Substitutions in a nanobody against the toxin HigB-1

The starting design is a 115-residue nanobody (VHH) with no well-defined position on its target, the plasmid maintenance system killer protein HigB-1 from Neisseria zoodegmatis. All structures and outcomes here come from computation, not measurement.

Target sequence: MIKSFKHKGLAIFFETGNKAGIQANHAEKLKLQLSALNRATSPRDVNAPGWQLHQLSGNLKDHWSIKVNGNWRITFRFNGNDVEVVDYQDYH

Starting design: QVQLQESGGGLVQAGGSLRLSCAASGSVLSDAITTWYRQAPGKQREWVATMTDDGSIIYASSVEGRFTLSRDNAKNTVYLQMNSLKPEDTAVYYCNLFYDYWFYWGQGTQVTVSS

Modelled complex:
Amino acid sequence: MIKSFKHKGLAIFFETGNKAGIQANHAEKLKLQLSALNRATSPRDVNAPGWQLHQLSGNLKDHWSIKVNGNWRITFRFNGNDVEVVDYQDYH
Amino acid sequence: QVQLQESGGGLVQAGGSLRLSCAASGSVLSDAITTWYRQAPGKQREWVATMTDDGSIIYASSVEGRFTLSRDNAKNTVYLQMNSLKPEDTAVYYCNLFYDYWFYWGQGTQVTVSS
């Protein structure tokens, strides 16, 4: 279950469907990815084709990344069965 | 740690009104995003309304024009004024707070609208 977001606009989109704080053309994929994250209990539960799941390195070693579109990614960490600090940003 | 307590639910006739309250521990509401959800038995939880931290308010289409969010920062309380109630508004209503990057939930308050 998602317990926290670092990105406010993504949190509002997750709760309400309001797109004002996200890239509007990402909405359908973000909905699928956030729904999967909310049900996930481990990183493998979000290892879907085309999502390019990978673990981050350095001081983000407990964090994971999945691709949204273009250079945009969702990053997050697990704490037991929960997902925390979900972020959404352009990684160019 | 933020704690939330909903109140103000009850039994009301169709066409009637109720005001729900969500009291938060601490002085957090001016920096928080507050959302009401509702859940009828055997149904998925439904988004009702959200007040963002900048004071913007958005409503679900099913309640727009009938429900009004407001906030009293001195009392650390958010209100959901529910007018023109219908039997389909019958549910447990939950307050949710997004504060300092975390979600907090209340216990819920029952609203029953009789025809």
């Amino acid at each position: 279950m998602i317990k926290s977001f670092k990105h406010k606009g993504l949190a509002i989109f997750f709760e309400t469907g309001n797109k004002a704080g996200i890239q509007a053309n990402h909405a359908e994929k973000l909905k699928l990815q956030l729904s999967a994250l909310n049900r996930a209990t481990s990183p493998r539960d979000v290892n879907a084709p085309g999502w390019q799941l990978h673990q981050l390195s350095g001081n983000l070693k407990d964090h994971w990344s999945i691709k949204v579109n273009g250079n945009w990614r969702i990053t997050f960490r697990f704490n037991g069965n929960d997902v925390e600090v979900v972020d959404y940003q352009d990684y160019h | 740690q933020v704690q939330l307590q909903e109140s103000g639910g009850g039994l009301v006739q169709a066409g009637g009104s109720l005001r729900l309250s969500c009291a938060a521990s601490g002085s957090v509401l001016s920096d928080a995003i507050t959302t009401w959800y509702r859940q009828a038995p055997g149904k998925q939880r439904e988004w009702v309304a959200t007040m963002t931290d900048d004071g913007s308010i958005i409503y679900a289409s099913s309640v727009e024009g009938r429900f009004t969010l407001s906030r009293d920062n001195a009392k650390n309380t958010v209100y959901l004024q529910m007018n023109s109630l219908k039997p389909e508004d019958t549910a447990v209503y939950y307050c949710n707070l997004f504060y300092d990057y975390w979600f907090y939930w209340g216990q819920g308050t029952q609203v029953t609208v009789s025809s």

Residues are numbered sequentially along each chain, not by an antibody scheme. Each candidate is built on and compared with the template, the best design so far.

The first candidate combines T50S in CDR2 with F103R in CDR3, where neither original residue has reliably placed contacts. Relative to the starting design, it is predicted to be a better binder, and it becomes the template. Binder S50 hydrogen-bonds to the backbone of target E15 and rests against T16. Binder R103 lies along target I2, K3, F5 and F14, hydrogen-bonds to the backbone of I2, pairs backbones with K3 and forms a salt bridge with E15. Arginine's long stem and charged tip plausibly suit this mixed surface, although either substitution could contribute.

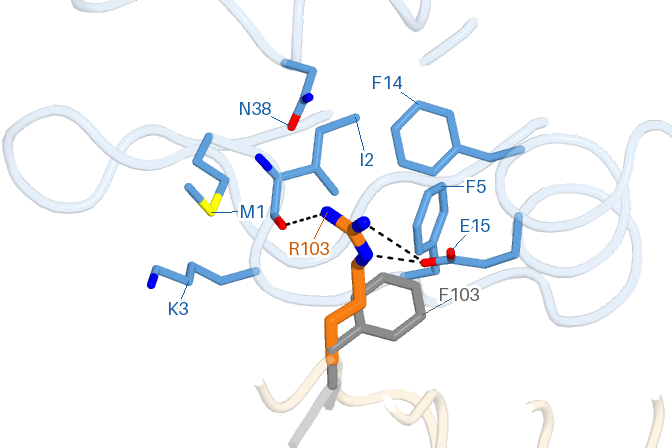
F103R near target I2, K3, F5, F14 and E15, with the old side chain gray, the new one orange and target residues blue. In every panel, a dashed line is a polar contact in that particular model; only those that persist from model to model count as bonds in the text.

I58Y, W102Y and R103L replace the CDR2 isoleucine touching target T16, the CDR3 tryptophan against target K3 and S4, and the arginine. Carrying these, the binder forms a weaker predicted interaction than the template does. No reliable pose emerges. Leucine cannot make the salt bridge, which is one possible cause.

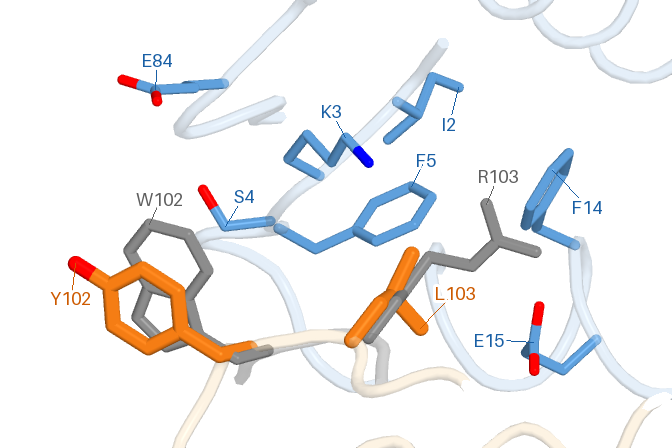
R103L and W102Y near target I2, K3, S4, F5, F14 and E15.

I33N changes a CDR1 residue that contacts target I12, while R103E reverses the charge facing target E15. This variant loses much of its predicted affinity, and its placement is uncertain. A polar group beside isoleucine and an acid beside glutamate could both be unfavorable.

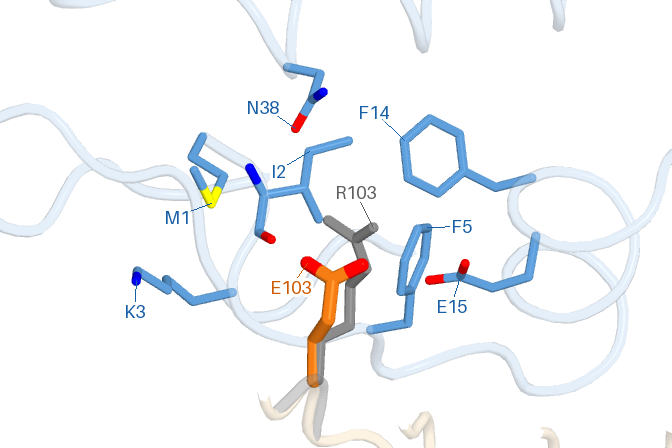
R103E, laid onto the template's pose, near target I2, K3, F5, F14 and E15.

The next candidate carries I58V, F98K and Y101R. Binder I58 touches target T16; in CDR3, F98 sits against target F5 and A11, and Y101 pairs backbones with F5 while contacting F5, K6 and K8. This binder is predicted to bind far more weakly than the template and has no settled pose. The added positive charges may fit poorly near the target's lysines and nonpolar residues.

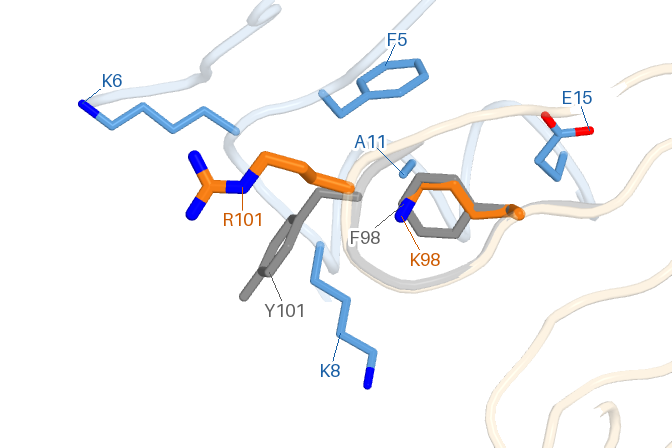
Y101R and F98K, laid onto the template's pose, near target F5, K6, K8 and A11.

F98L shrinks the side chain against target F5 and A11, and R103F restores the starting residue in place of the arginine bridging to target E15. As a result, a large amount of predicted affinity is lost, along with a dependable pose. Removing the arginine is a plausible cause, but the pair does not separate the effects.

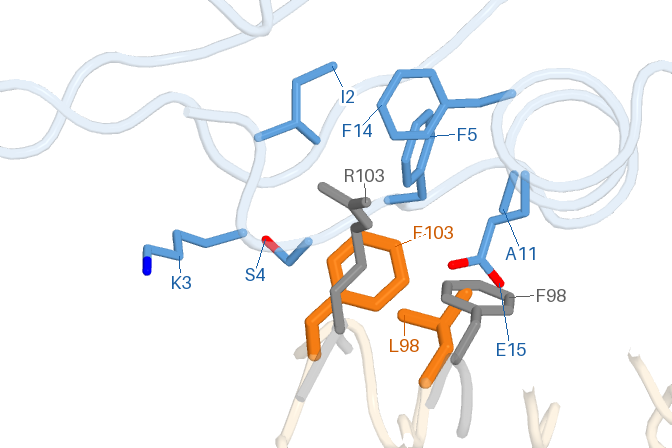
R103F and F98L near target I2, K3, F5, A11, F14 and E15.

N96T alters a CDR3 residue that only grazes target E15. Its computed effect on binding is negative, and the binder can no longer be placed with confidence. So light an original contact does not explain the loss.

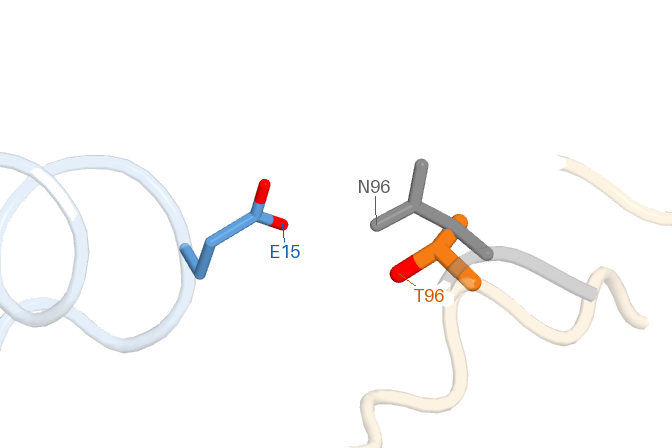
N96T near target E15.

F98L, Y101L and W102N replace three CDR3 aromatics, which respectively contact target F5 and A11; F5, K6 and K8; and K3 and S4. Relative to the template, they make a far better predicted binder, which becomes the new template. Binder L98 lies against target A11 and E15, L101 keeps the tyrosine's contacts and backbone pairing, and N102 just brushes K3 and S4. Binder I33 also reaches target T16. Smaller side chains may let the loop seat more comfortably, although none can be credited alone.

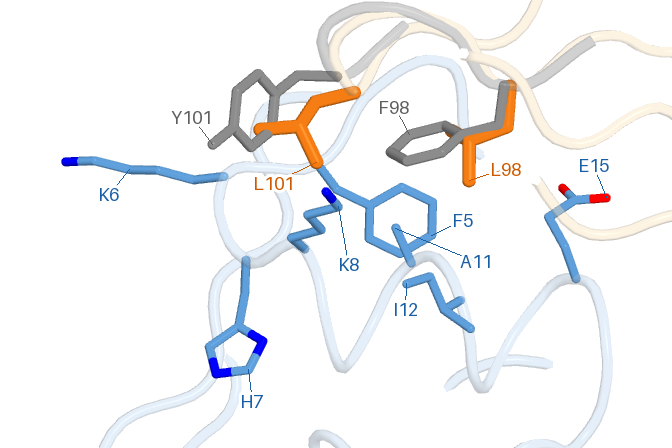
Y101L and F98L near target F5, K6, K8, A11 and E15.

T35D, N96K and L101M change a CDR1 threonine hydrogen-bonded to target E15, the asparagine skimming E15, and the leucine against target F5, K6 and K8. Carrying them, the binder forms a much weaker modelled interaction than the template does. Binder K96 gains a salt bridge to target E15, M101 additionally touches H7, and R103 hydrogen-bonds to N38. However, D35 puts a negative charge beside E15, binder Y37 and S50 lose their hydrogen bonds to that residue, and I33 leaves target I12. Repulsion and disrupted bonding around E15 probably outweigh the gains.

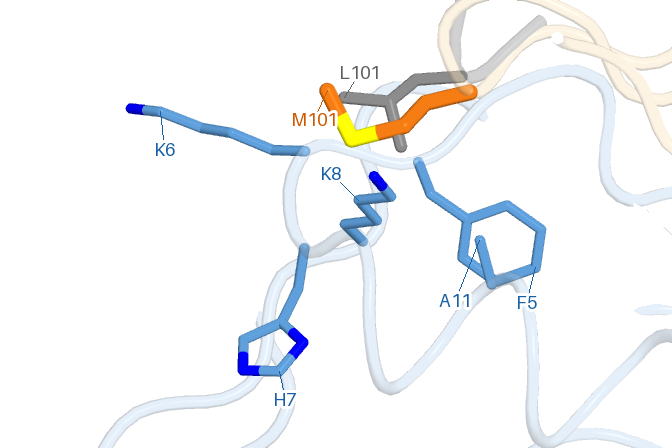
L101M near target F5, K6, H7, K8 and A11.

L101I swaps the leucine against target F5, K6 and K8 for its isomer. The variant loses predicted affinity heavily and has no trustworthy pose. Isoleucine branches next to the backbone, so shape apparently matters here beyond size or hydrophobicity.

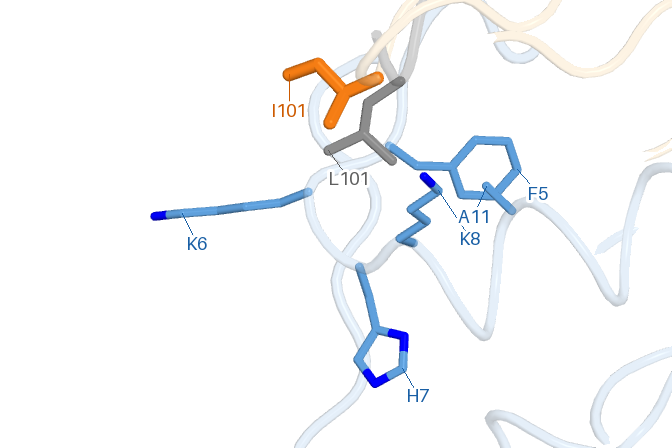
L101I near target F5, K6, H7, K8 and A11.

L98I, N102G and R103E replace the leucine against target A11 and E15, the asparagine brushing K3 and S4, and the arginine paired with E15. This binder is expected to bind far more weakly than the template, and its position is unresolved. Repulsion from target E15 is again plausible, though altered branching or a looser loop could contribute.

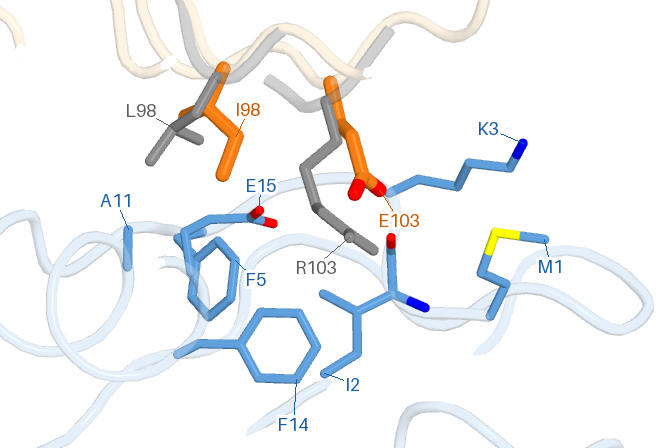
R103E and L98I, laid onto the template's pose, near target I2, K3, F5, A11, F14 and E15.

L98F returns an aromatic ring to the position beside target A11 and E15, and L101E puts an acid in place of the leucine against F5, K6 and K8. As a result, predicted affinity falls sharply. Binder F98 contacts target F5 and A11. E101 keeps the backbone pairing and forms a salt bridge with K6, but no longer packs against F5 or K8. Binder I33 and T52 leave target T16, and T35 loses its bond to E15. The new charge pair apparently cannot offset these losses.

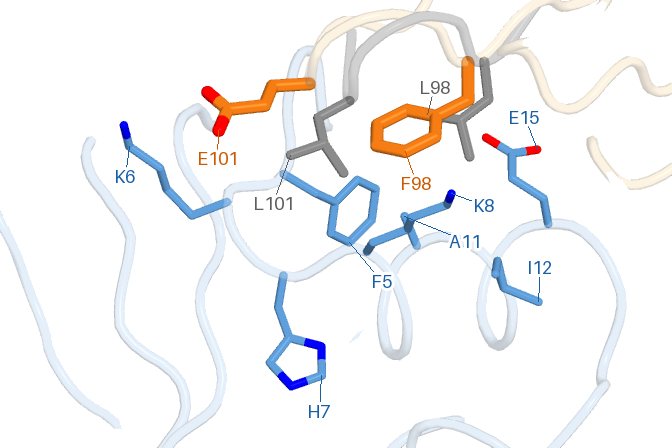
L101E and L98F near target F5, K6, K8, A11 and E15.

I58N and R103M replace the isoleucine on target T16 and the arginine spanning target I2, K3, F5, F14 and E15. Their computed effect on binding is strongly negative. Binder N58 makes only marginal contact with T16. M103 preserves the packing and backbone pairing, but loses the salt bridge and the hydrogen bond to I2. This suggests that arginine's charged tip matters, although reduced contact at T16 may share the blame.

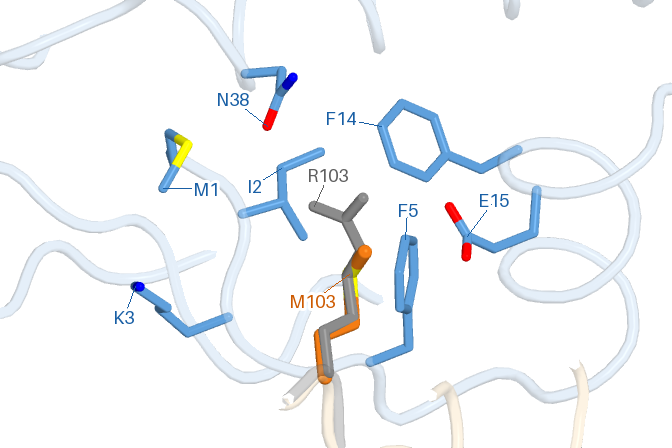
R103M near target I2, K3, F5, F14 and E15.

L101V shortens the side chain against target F5, K6 and K8. Relative to the template, it makes a far poorer predicted binder. V101 retains the backbone pairing but loses contact with K6. Binder D100 gains a salt bridge with target K8, while T35 and T52 lose their contacts with target E15 and T16, respectively. Valine branches as isoleucine does, which strengthens the inference that this shape is unsuitable.

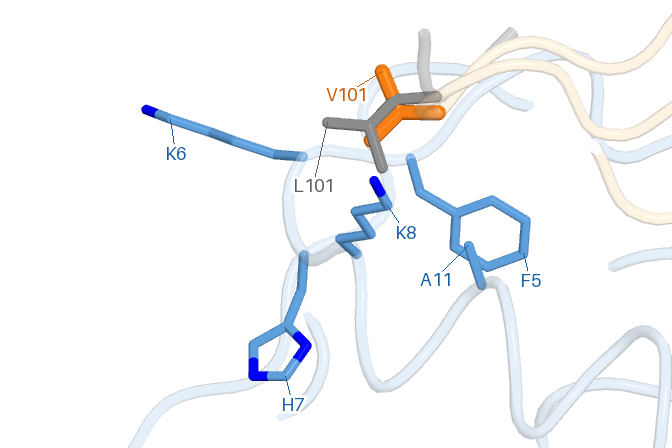
L101V near target F5, K6, H7, K8 and A11.

I33V, S50T and L101F alter the isoleucine against target I12 and T16, the serine bonded to the backbone of E15, and the leucine against F5, K6 and K8. Carrying them, the binder forms a much weaker predicted interaction than the template does, with no credible pose. Extra bulk at binder position 50 or 101 may be responsible, but no contacts are available to confirm this.

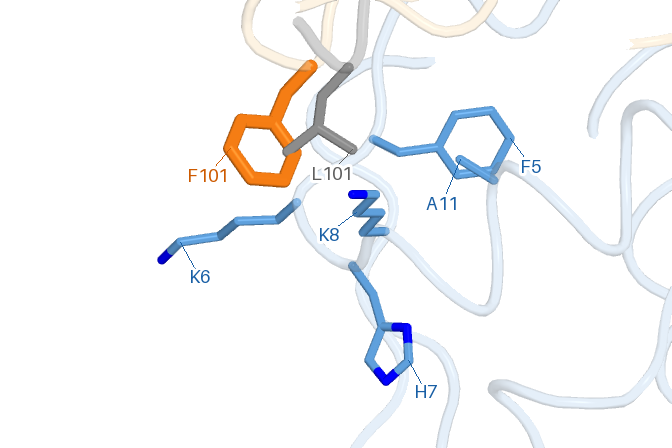
L101F near target F5, K6, H7, K8 and A11.

I33V alone trims the side chain against target I12 and T16. The variant gains predicted affinity and becomes the template. V33 touches target I12, E15 and T16 only lightly, so added packing does not explain the gain; relief of crowding might. This also suggests that I33V was not the cause of the preceding candidate's loss.

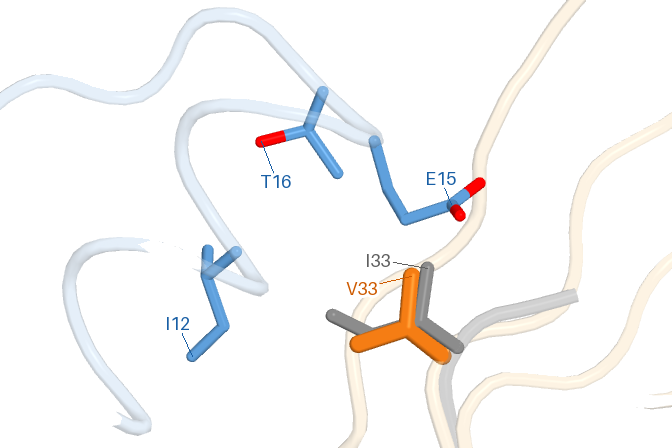
I33V near target I12, E15 and T16.

S50T adds a methyl group to the serine that bonds to the backbone of target E15 and contacts T16. This binder is predicted to bind more weakly than the template. T50 loses that hydrogen bond and merely skims both residues. Binder Y37 and W47 also lose hydrogen bonds to E15, and D53 loses its salt bridge with target K8. The methyl group probably disturbs a close-fitting polar site.

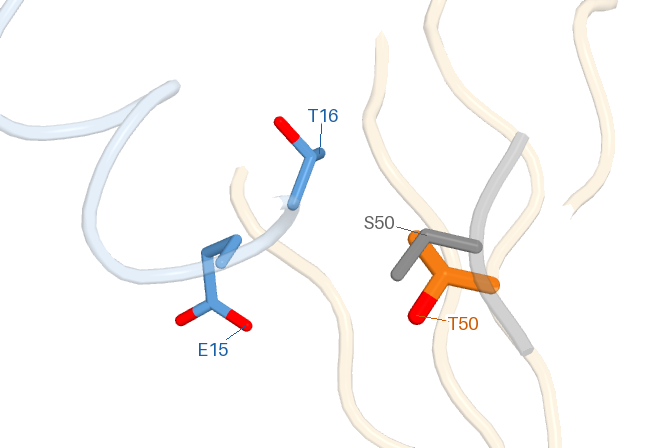
S50T near target E15 and T16.

The best design overall carries I33V, T50S, F98L, Y101L, W102N and F103R. It has a confidently modelled interface and is predicted to bind far better than the starting design.

Final design: QVQLQESGGGLVQAGGSLRLSCAASGSVLSDAVTTWYRQAPGKQREWVASMTDDGSIIYASSVEGRFTLSRDNAKNTVYLQMNSLKPEDTAVYYCNLLYDLNRYWGQGTQVTVSS

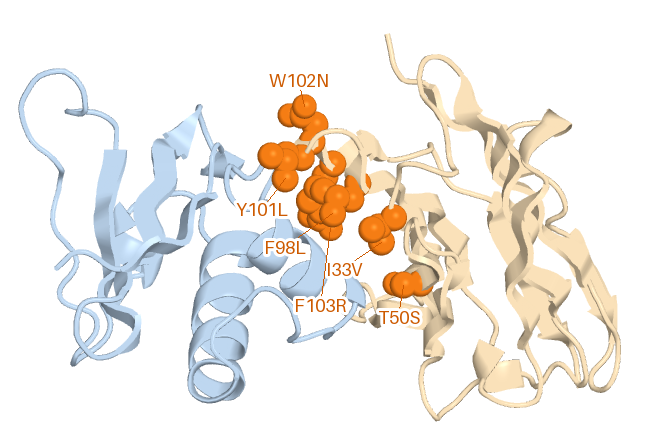
The final complex, with the target pale blue, the binder pale orange and side chains that differ from the start as orange spheres.

The predictions favor a binder that engages the target's N-terminal loop and the adjoining helix, centered on E15. Binder T35 and Y37 hydrogen-bond to this glutamate, W47 and S50 bond to its backbone, and R103 supplies the opposite charge. R103 and L101 also pair backbones with target K3 and F5. Around this core, binder L98 covers target A11, T52 and I58 meet T16, D53 pairs with K8, and W105 contacts M1.

The best-supported side chains are serine at binder position 50, valine at 33, asparagine at 96 and leucine at 101. Arginine at 103, leucine at 98 and asparagine at 102 are also favored, though only tested in combinations. The predictions argue against branching next to the backbone at 50, 96 and 101 and, less directly, against acids facing target E15 or a new salt bridge gained at the expense of existing packing and hydrogen bonds.